# Designing a minibinder for a PepSY-like protein

The target is a beta-lactamase-inhibitor-like PepSY-like domain-containing protein from Bacteroidota.

Target sequence: MKKILIAAAILLSTSSFATTNNDLNDKGNLKSLLGKVSSVQWKSAANYEKASVLVEEQKVDVYYNTNGDLIGTTRYQDFDKLPKNALKTITKNYTYPEYSLQECISFVDSSNEKTYYVSMVSENSYLVLAITEYGEVNVFANNKK

Starting binder: EEVEIIEIEVEEEDLDEDLEELVEDDEEDLKDKEEDFKNLLRAFEEMKKKGLKYILFRFPGDDSFRVIIKILKGNKIRVVIFYFKE

Computed backbone of the complex, before any changes:
Amino acid sequence: MKKILIAAAILLSTSSFATTNNDLNDKGNLKSLLGKVSSVQWKSAANYEKASVLVEEQKVDVYYNTNGDLIGTTRYQDFDKLPKNALKTITKNYTYPEYSLQECISFVDSSNEKTYYVSMVSENSYLVLAITEYGEVNVFANNKK
Amino acid sequence: EEVEIIEIEVEEEDLDEDLEELVEDDEEDLKDKEEDFKNLLRAFEEMKKKGLKYILFRFPGDDSFRVIIKILKGNKIRVVIFYFKE
Repeated sequence: MKKILIAAAILLSTSSFATTNNDLNDKGNLKSLLGKVSSVQWKSAANYEKASVLVEEQKVDVYYNTNGDLIGTTRYQDFDKLPKNALKTITKNYTYPEYSLQECISFVDSSNEKTYYVSMVSENSYLVLAITEYGEVNVFANNKK
Repeated sequence: EEVEIIEIEVEEEDLDEDLEELVEDDEEDLKDKEEDFKNLLRAFEEMKKKGLKYILFRFPGDDSFRVIIKILKGNKIRVVIFYFKE
């Protein structure tokens, strides 16, 4: 399953435009079409390559596996526009003052299936929730500090 | 069985006044929530000091009522109030 690779990518997205120094220098062979766009920033990791671009002033990340196949695309997601039953679950369990929302994104995979990811910080951990299109909420990662 | 949603956009400077208007007398339950609104305003000020863009607020003891505040451009905020009915 590609979810482990996507988990790493999503956790990295929590600092997407706060990063100041690590433009992707790696213009690997997977990006021939995106490589024609000068504003695209590339990053390589062991199991994926990522192209980052601004669309209407919002960051869009496009992920490819090492074979050049599309894994999926992440975009900013307004948290308050998530499915209502997901909002019900999250606001029951993960609220002020124990939790602070860090980032909310959508991920659309190569089959056009959408998943939302919400990252949150507590006193003890970084938490990532995965939300289905139908509003089911699961803990995707819980990284203790 | 459904969710009622109230969504307003206000200036940051006016949040306390606009929340007080919501406390006035559209429903009896809103008067019971005056202390919770004061706690929400306190949480909002702390959120601004920390530079957070969202607050997710759940009123103590009330599992049906939620507030989400989002910081917008231009000193505006979006206040979304959910009332989740079972």

All structures and outcomes here come from computation, and none was measured by experiment.

## The face of the binder's sheet

What does p.Arg66Asp + p.Arg78Glu + p.Glu86Leu do to affinity? It sharply lowers predicted affinity, leaving no reliable binding pose. In the starting design, our first template, Arg66 hydrogen-bonds to the target's Thr91, while Arg78 forms salt bridges with its Asp78 and Asp80. Reversing both charges plausibly disrupts these contacts, though neither mutation is tested alone.

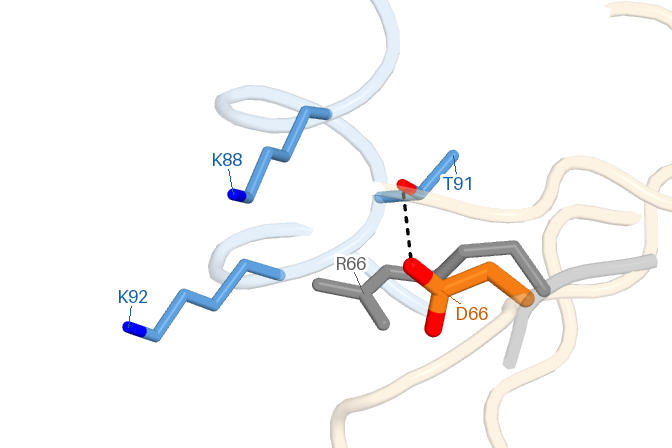
Close-up of p.Arg66Asp near Lys88, Thr91 and Lys92, with the old side chain gray, the new one orange and target residues blue. Each close-up shows one of several predicted models, with close polar atoms joined by dashes; the text counts only contacts that most of the models share.

Is p.Leu56Glu + p.Arg66Gln + p.Arg78Ala a favourable change? No, it is predicted to be very unfavourable, again with no dependable pose. Both arginines go, and a charge replaces Leu56, which rests against the target's Phe79 and Thr95. Burying a carboxylate there would probably be costly.

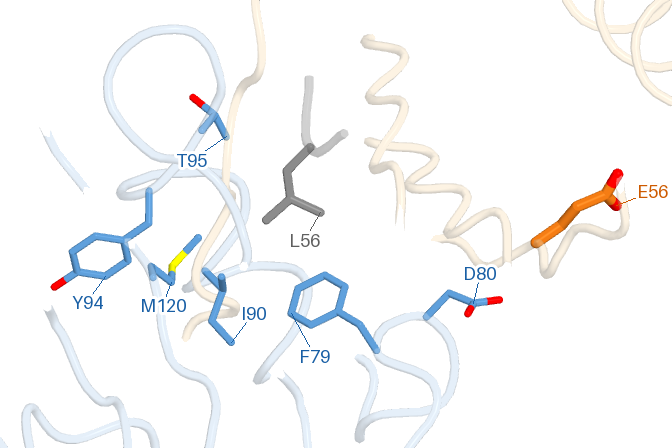
p.Leu56Glu, overlaid on the earlier pose, near the target's Phe79, Asp80 and Thr95.

Would p.Asp63Phe + p.Phe82Trp + p.Phe84Tyr hurt the binder's grip? Yes, modelled binding weakens. Trp82 keeps the target's Leu87 but loses Lys84, Tyr84 still meets Lys88, and Phe63 finds no steady partner. Binder residues Arg58, Lys70 and Lys73 also lose contacts, so the larger rings may shift the fit.

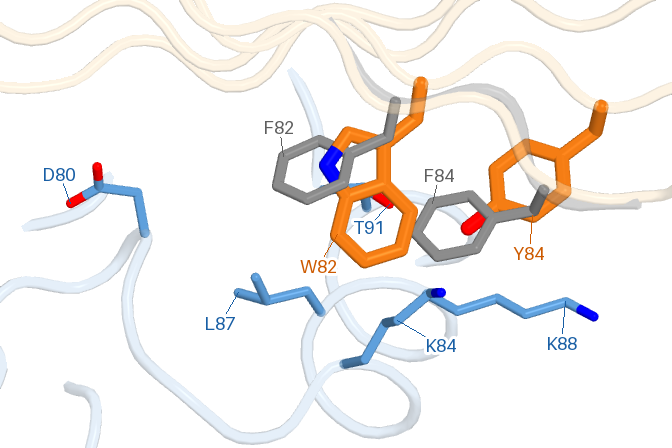
p.Phe82Trp + p.Phe84Tyr beside the target's Lys84, Leu87 and Lys88.

Would p.Phe44Val + p.Leu56Ile + p.Ile68Phe be a gain or a loss? A predicted gain, and this variant becomes the template. Ile56 keeps its backbone hydrogen bond with the target's Tyr96 and adds Thr91 to its packing partners. Phe68 concentrates on the target's Phe79, which the binder's Tyr54 leaves, while position 44 has no steady contact before or after. Better nonpolar packing may be responsible, but no single mutation can take the credit.

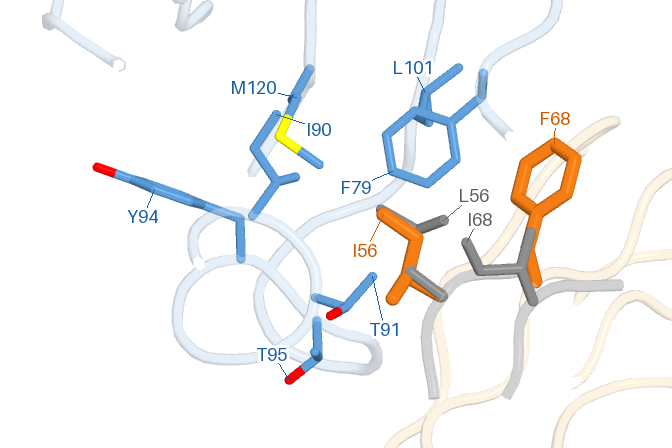
p.Leu56Ile + p.Ile68Phe around the target's Phe79, Thr91, Thr95 and Leu101.

## The second strand and the ends of the chain

If p.Ala43Trp + p.Tyr54Phe + p.Phe82Tyr were made, would binding suffer? Yes, badly, according to the prediction. Trp43 still contacts the target's Tyr96 and Phe54 extends to Glu103, but Tyr82 loses Asp80. The binder's Arg66 also gives up hydrogen bonds to Thr91 and the Lys88 backbone, which may outweigh the added packing.

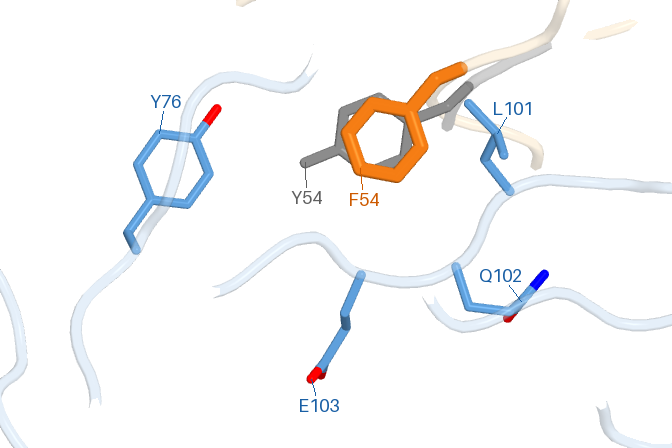
p.Tyr54Phe beside the target's Leu101, Gln102 and Glu103.

How does affinity respond to p.Tyr54His + p.Phe82Met + p.Phe84Glu? Computed affinity falls steeply. His54 gains hydrogen bonds to the target's backbone at Leu101 and Gln102, but Met82 loses Asp80 and Glu84 loses Leu87. Removing two aromatic rings from against the target's helix is a likely cost.

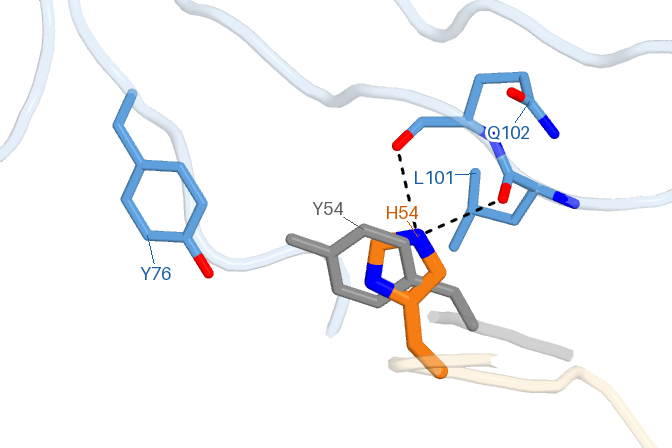
p.Tyr54His near the target's Tyr76, Leu101 and Gln102.

Is p.Glu1Leu favourable? It is predicted to be neutral, so the template stays. Glu1 only grazes the target's Lys88, whereas leucine lies against Lys84, Asn85 and Lys88. Contacts at an exposed chain end may simply be worth little.

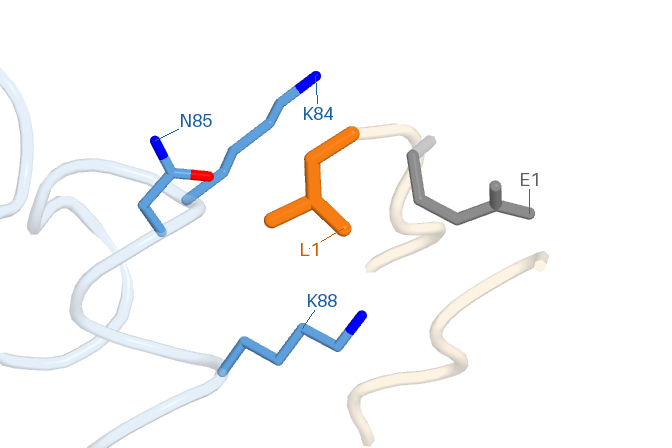
p.Glu1Leu next to the target's Lys84, Asn85 and Lys88.

Would p.Tyr54Glu + p.Ile56Ser loosen the binder's hold? Yes, predicted binding weakens greatly, and no trustworthy pose emerges. Tyr54 covers the target's Leu101 and Gln102, while Ile56 sits among Phe79, Thr91 and Thr95. Smaller, polar replacements probably leave this patch poorly filled.

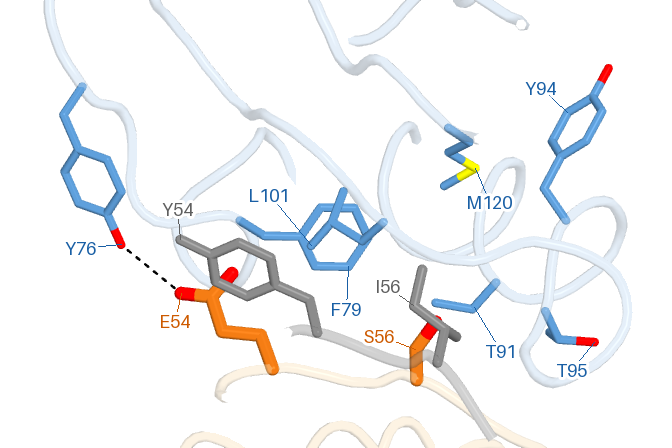
p.Tyr54Glu + p.Ile56Ser near the target's Phe79, Thr91, Thr95 and Leu101.

Does binding gain or lose from p.Glu1Tyr + p.Glu46Gln + p.Tyr54Trp? It loses heavily in the model. Trp54 reaches the target's Glu103 and Cys104, Tyr1 makes no lasting contact, and Gln46 lacks the hydrogen bond that Glu46 makes to the target's Tyr96. These changes do not clearly explain so large a drop.

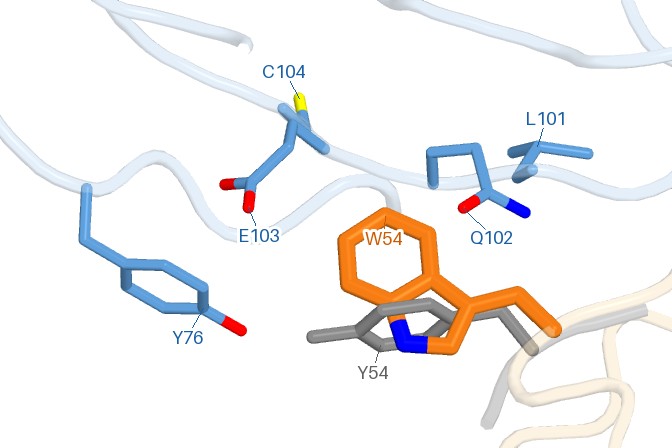
p.Tyr54Trp along the target's Leu101, Gln102, Glu103 and Cys104.

Would binding suffer with p.Ile55Leu? No, it is predicted to improve, and the mutation joins the template. Both side chains lean on the target's Tyr96, but the binder's neighbouring Ile56 now also reaches Leu101. Moving the side chain's branch point away from the backbone may let this strand settle more snugly.

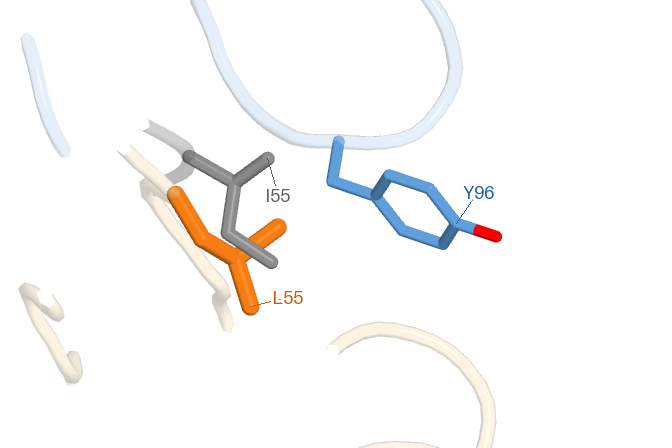
p.Ile55Leu against the target's Tyr96.

## The third strand and the periphery

What does p.Phe68Arg do to affinity? It lowers the predicted affinity. Arginine keeps contact with the target's Phe79 and adds a salt bridge to Asp80. However, the binder's Ile56 loses Leu101, and its Arg58 and Lys70 lose hydrogen bonds. An aromatic ring seems to support the surrounding fit better than a flexible, charged chain.

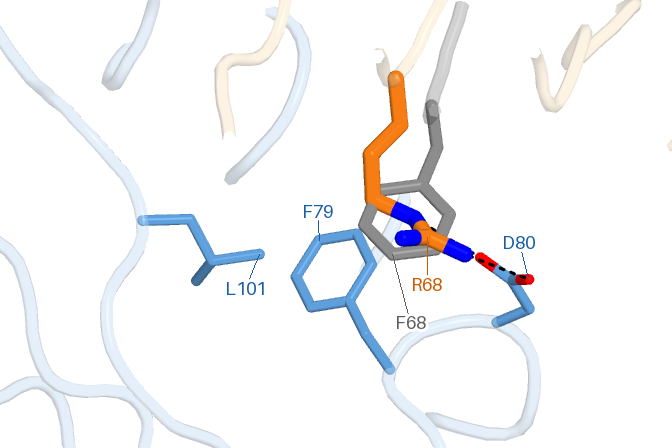
p.Phe68Arg near the target's Phe79, Asp80 and Leu101.

Is p.Asn39Gln + p.Ser64Asn a change for the better? Yes, the prediction is favourable, and both mutations enter the template. Neither position, one in a helix and one in a loop, steadily touches the target before or after. The binder's Glu7 regains a salt bridge with the target's Lys81, but the contacts do not reveal why.

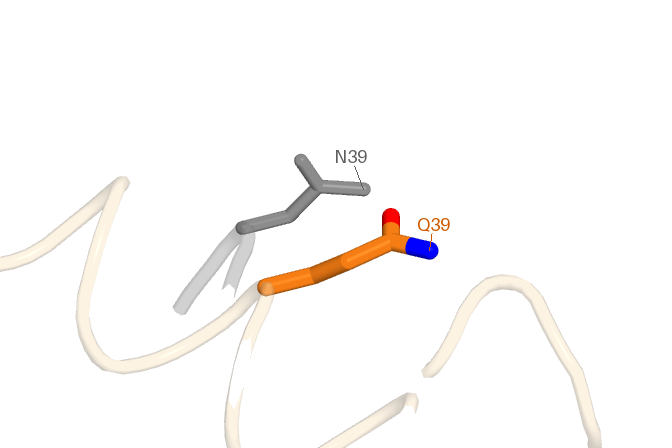
Close-up of p.Asn39Gln, with no target residue near enough to draw.

Would p.Leu52Arg hurt the grip? No, modelled binding holds about steady, and the template is unchanged. Leucine in this loop merely brushes the target's Ser100, while arginine rests against it, and the binder's Glu46 hydrogen-bonds to Tyr96. This rim position seems exposed enough to tolerate a charge.

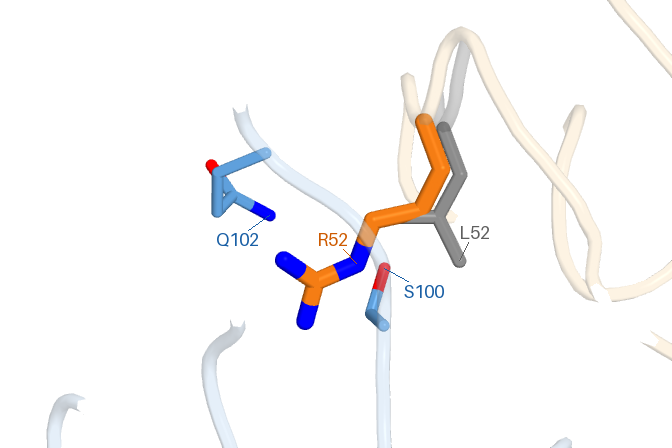
p.Leu52Arg beside the target's Ser100 and Gln102.

## Along the target's helix

Would p.Arg58Glu be a gain or a loss? A large predicted loss. Arg58 lies along the target's Lys92 and hydrogen-bonds to its backbone, whereas glutamate makes no stable contact. The binder's Arg66 also loses its hydrogen bonds to the Thr91 side chain and Lys88 backbone. A negative charge might look attractive beside lysine, but it cannot donate a hydrogen bond to a backbone carbonyl.

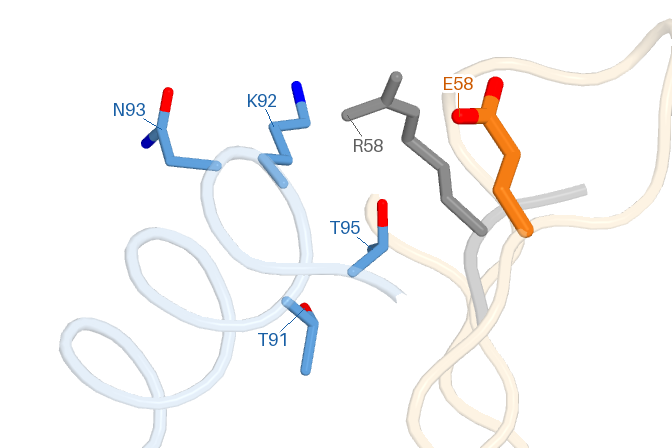
p.Arg58Glu near the target's Thr91, Lys92, Asn93 and Thr95.

If p.Arg58Ile were made, would binding suffer? Yes, computed binding drops sharply. Isoleucine meets the target's Thr95 instead of Lys92, and the binder's Glu7 and Ile56 lose Lys81 and Leu101, respectively. Nonpolar bulk apparently cannot replace arginine's reach and hydrogen bond.

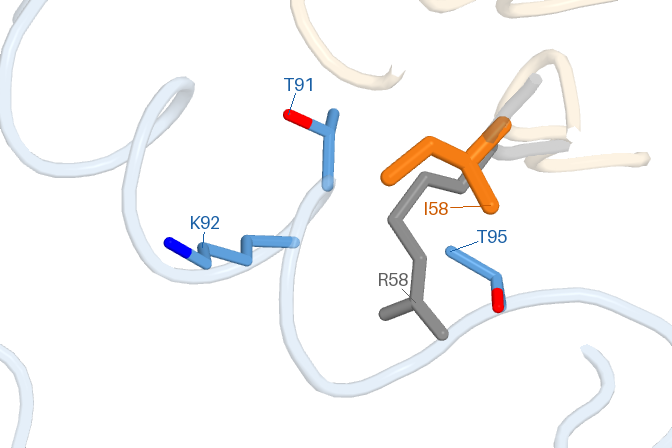
p.Arg58Ile near the target's Thr91, Lys92 and Thr95, with the old binder overlaid on the new pose.

Where does p.Phe84Glu leave affinity? Much lower, the model predicts. Glutamate forms a salt bridge with the target's Lys88 but abandons Leu87, and the binder's Val3 loses Lys84. An exposed ion pair seems a poor trade for covering leucine, which may also help explain the earlier variant containing this mutation.

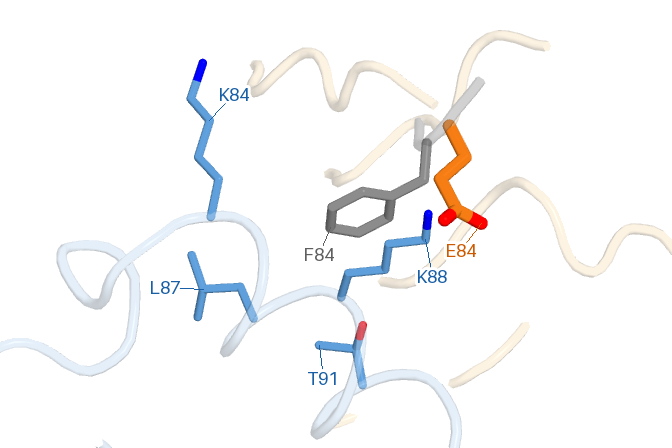
p.Phe84Glu facing the target's Lys84, Leu87 and Lys88.

Is p.Leu52Met + p.Arg58Gly favourable? No, it is predicted to weaken binding. Met52 only skims the target's Tyr96 and Ser100, while Gly58 barely reaches Thr95. Losing the hold on Lys92 is the likely cause, though the contacts do not explain why the penalty is milder than with glutamate or isoleucine.

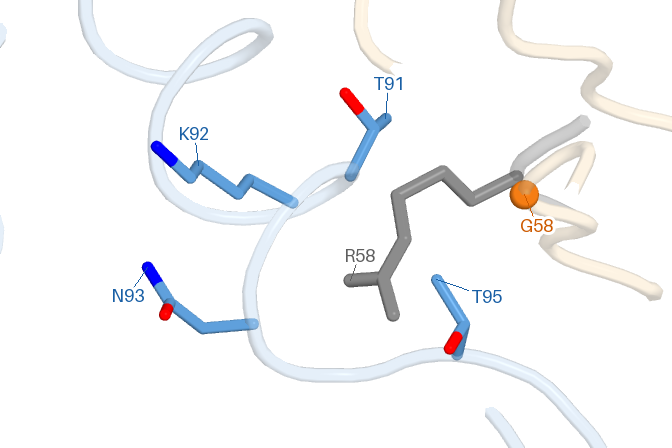
p.Arg58Gly near the target's Thr91, Lys92, Asn93 and Thr95.

## The whole interface

The best design carries p.Asn39Gln + p.Phe44Val + p.Ile55Leu + p.Leu56Ile + p.Ser64Asn + p.Ile68Phe. It is predicted to bind far better than the starting design, with a confidently modelled interface.

Final binder: EEVEIIEIEVEEEDLDEDLEELVEDDEEDLKDKEEDFKQLLRAVEEMKKKGLKYLIFRFPGDDNFRVFIKILKGNKIRVVIFYFKE

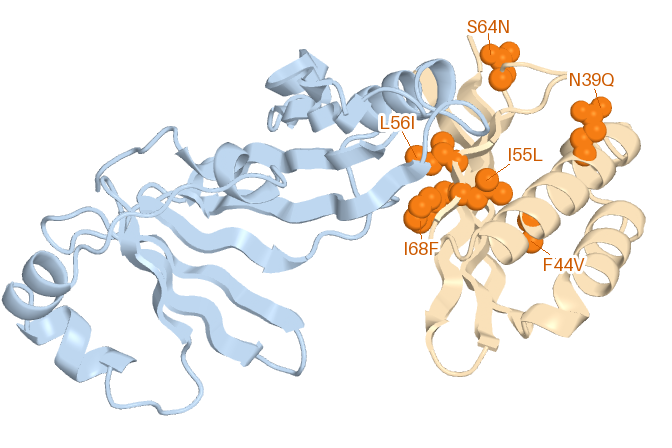
The final complex, with the target pale blue, the binder pale orange and side chains that differ from the start as orange spheres.

The predictions favour a nonpolar centre. Binder Ile56 fits among the target's Phe79, Thr91, Thr95 and Leu101 while pairing its backbone with Tyr96. Leu55 lies against that tyrosine, and Phe68 covers Phe79. Along the target's helix, phenylalanines at binder positions 82 and 84 cover Leu87.

Around this centre, the models favour arginine at binder position 58, where it reaches the target's Lys92 backbone. Arg66 by the target's Thr91, Arg78 by Asp80 and Tyr54 on Leu101 also look worth keeping, although they were only changed alongside other residues. Binder positions 1 and 52 appear more forgiving.

The predictions argue against shortening Arg58, putting polar side chains at position 56, or trading the rings at 68 and 84 for salt bridges. On this target, a new contact seldom appears to repay the loss of well-fitted packing or a hydrogen bond to the backbone.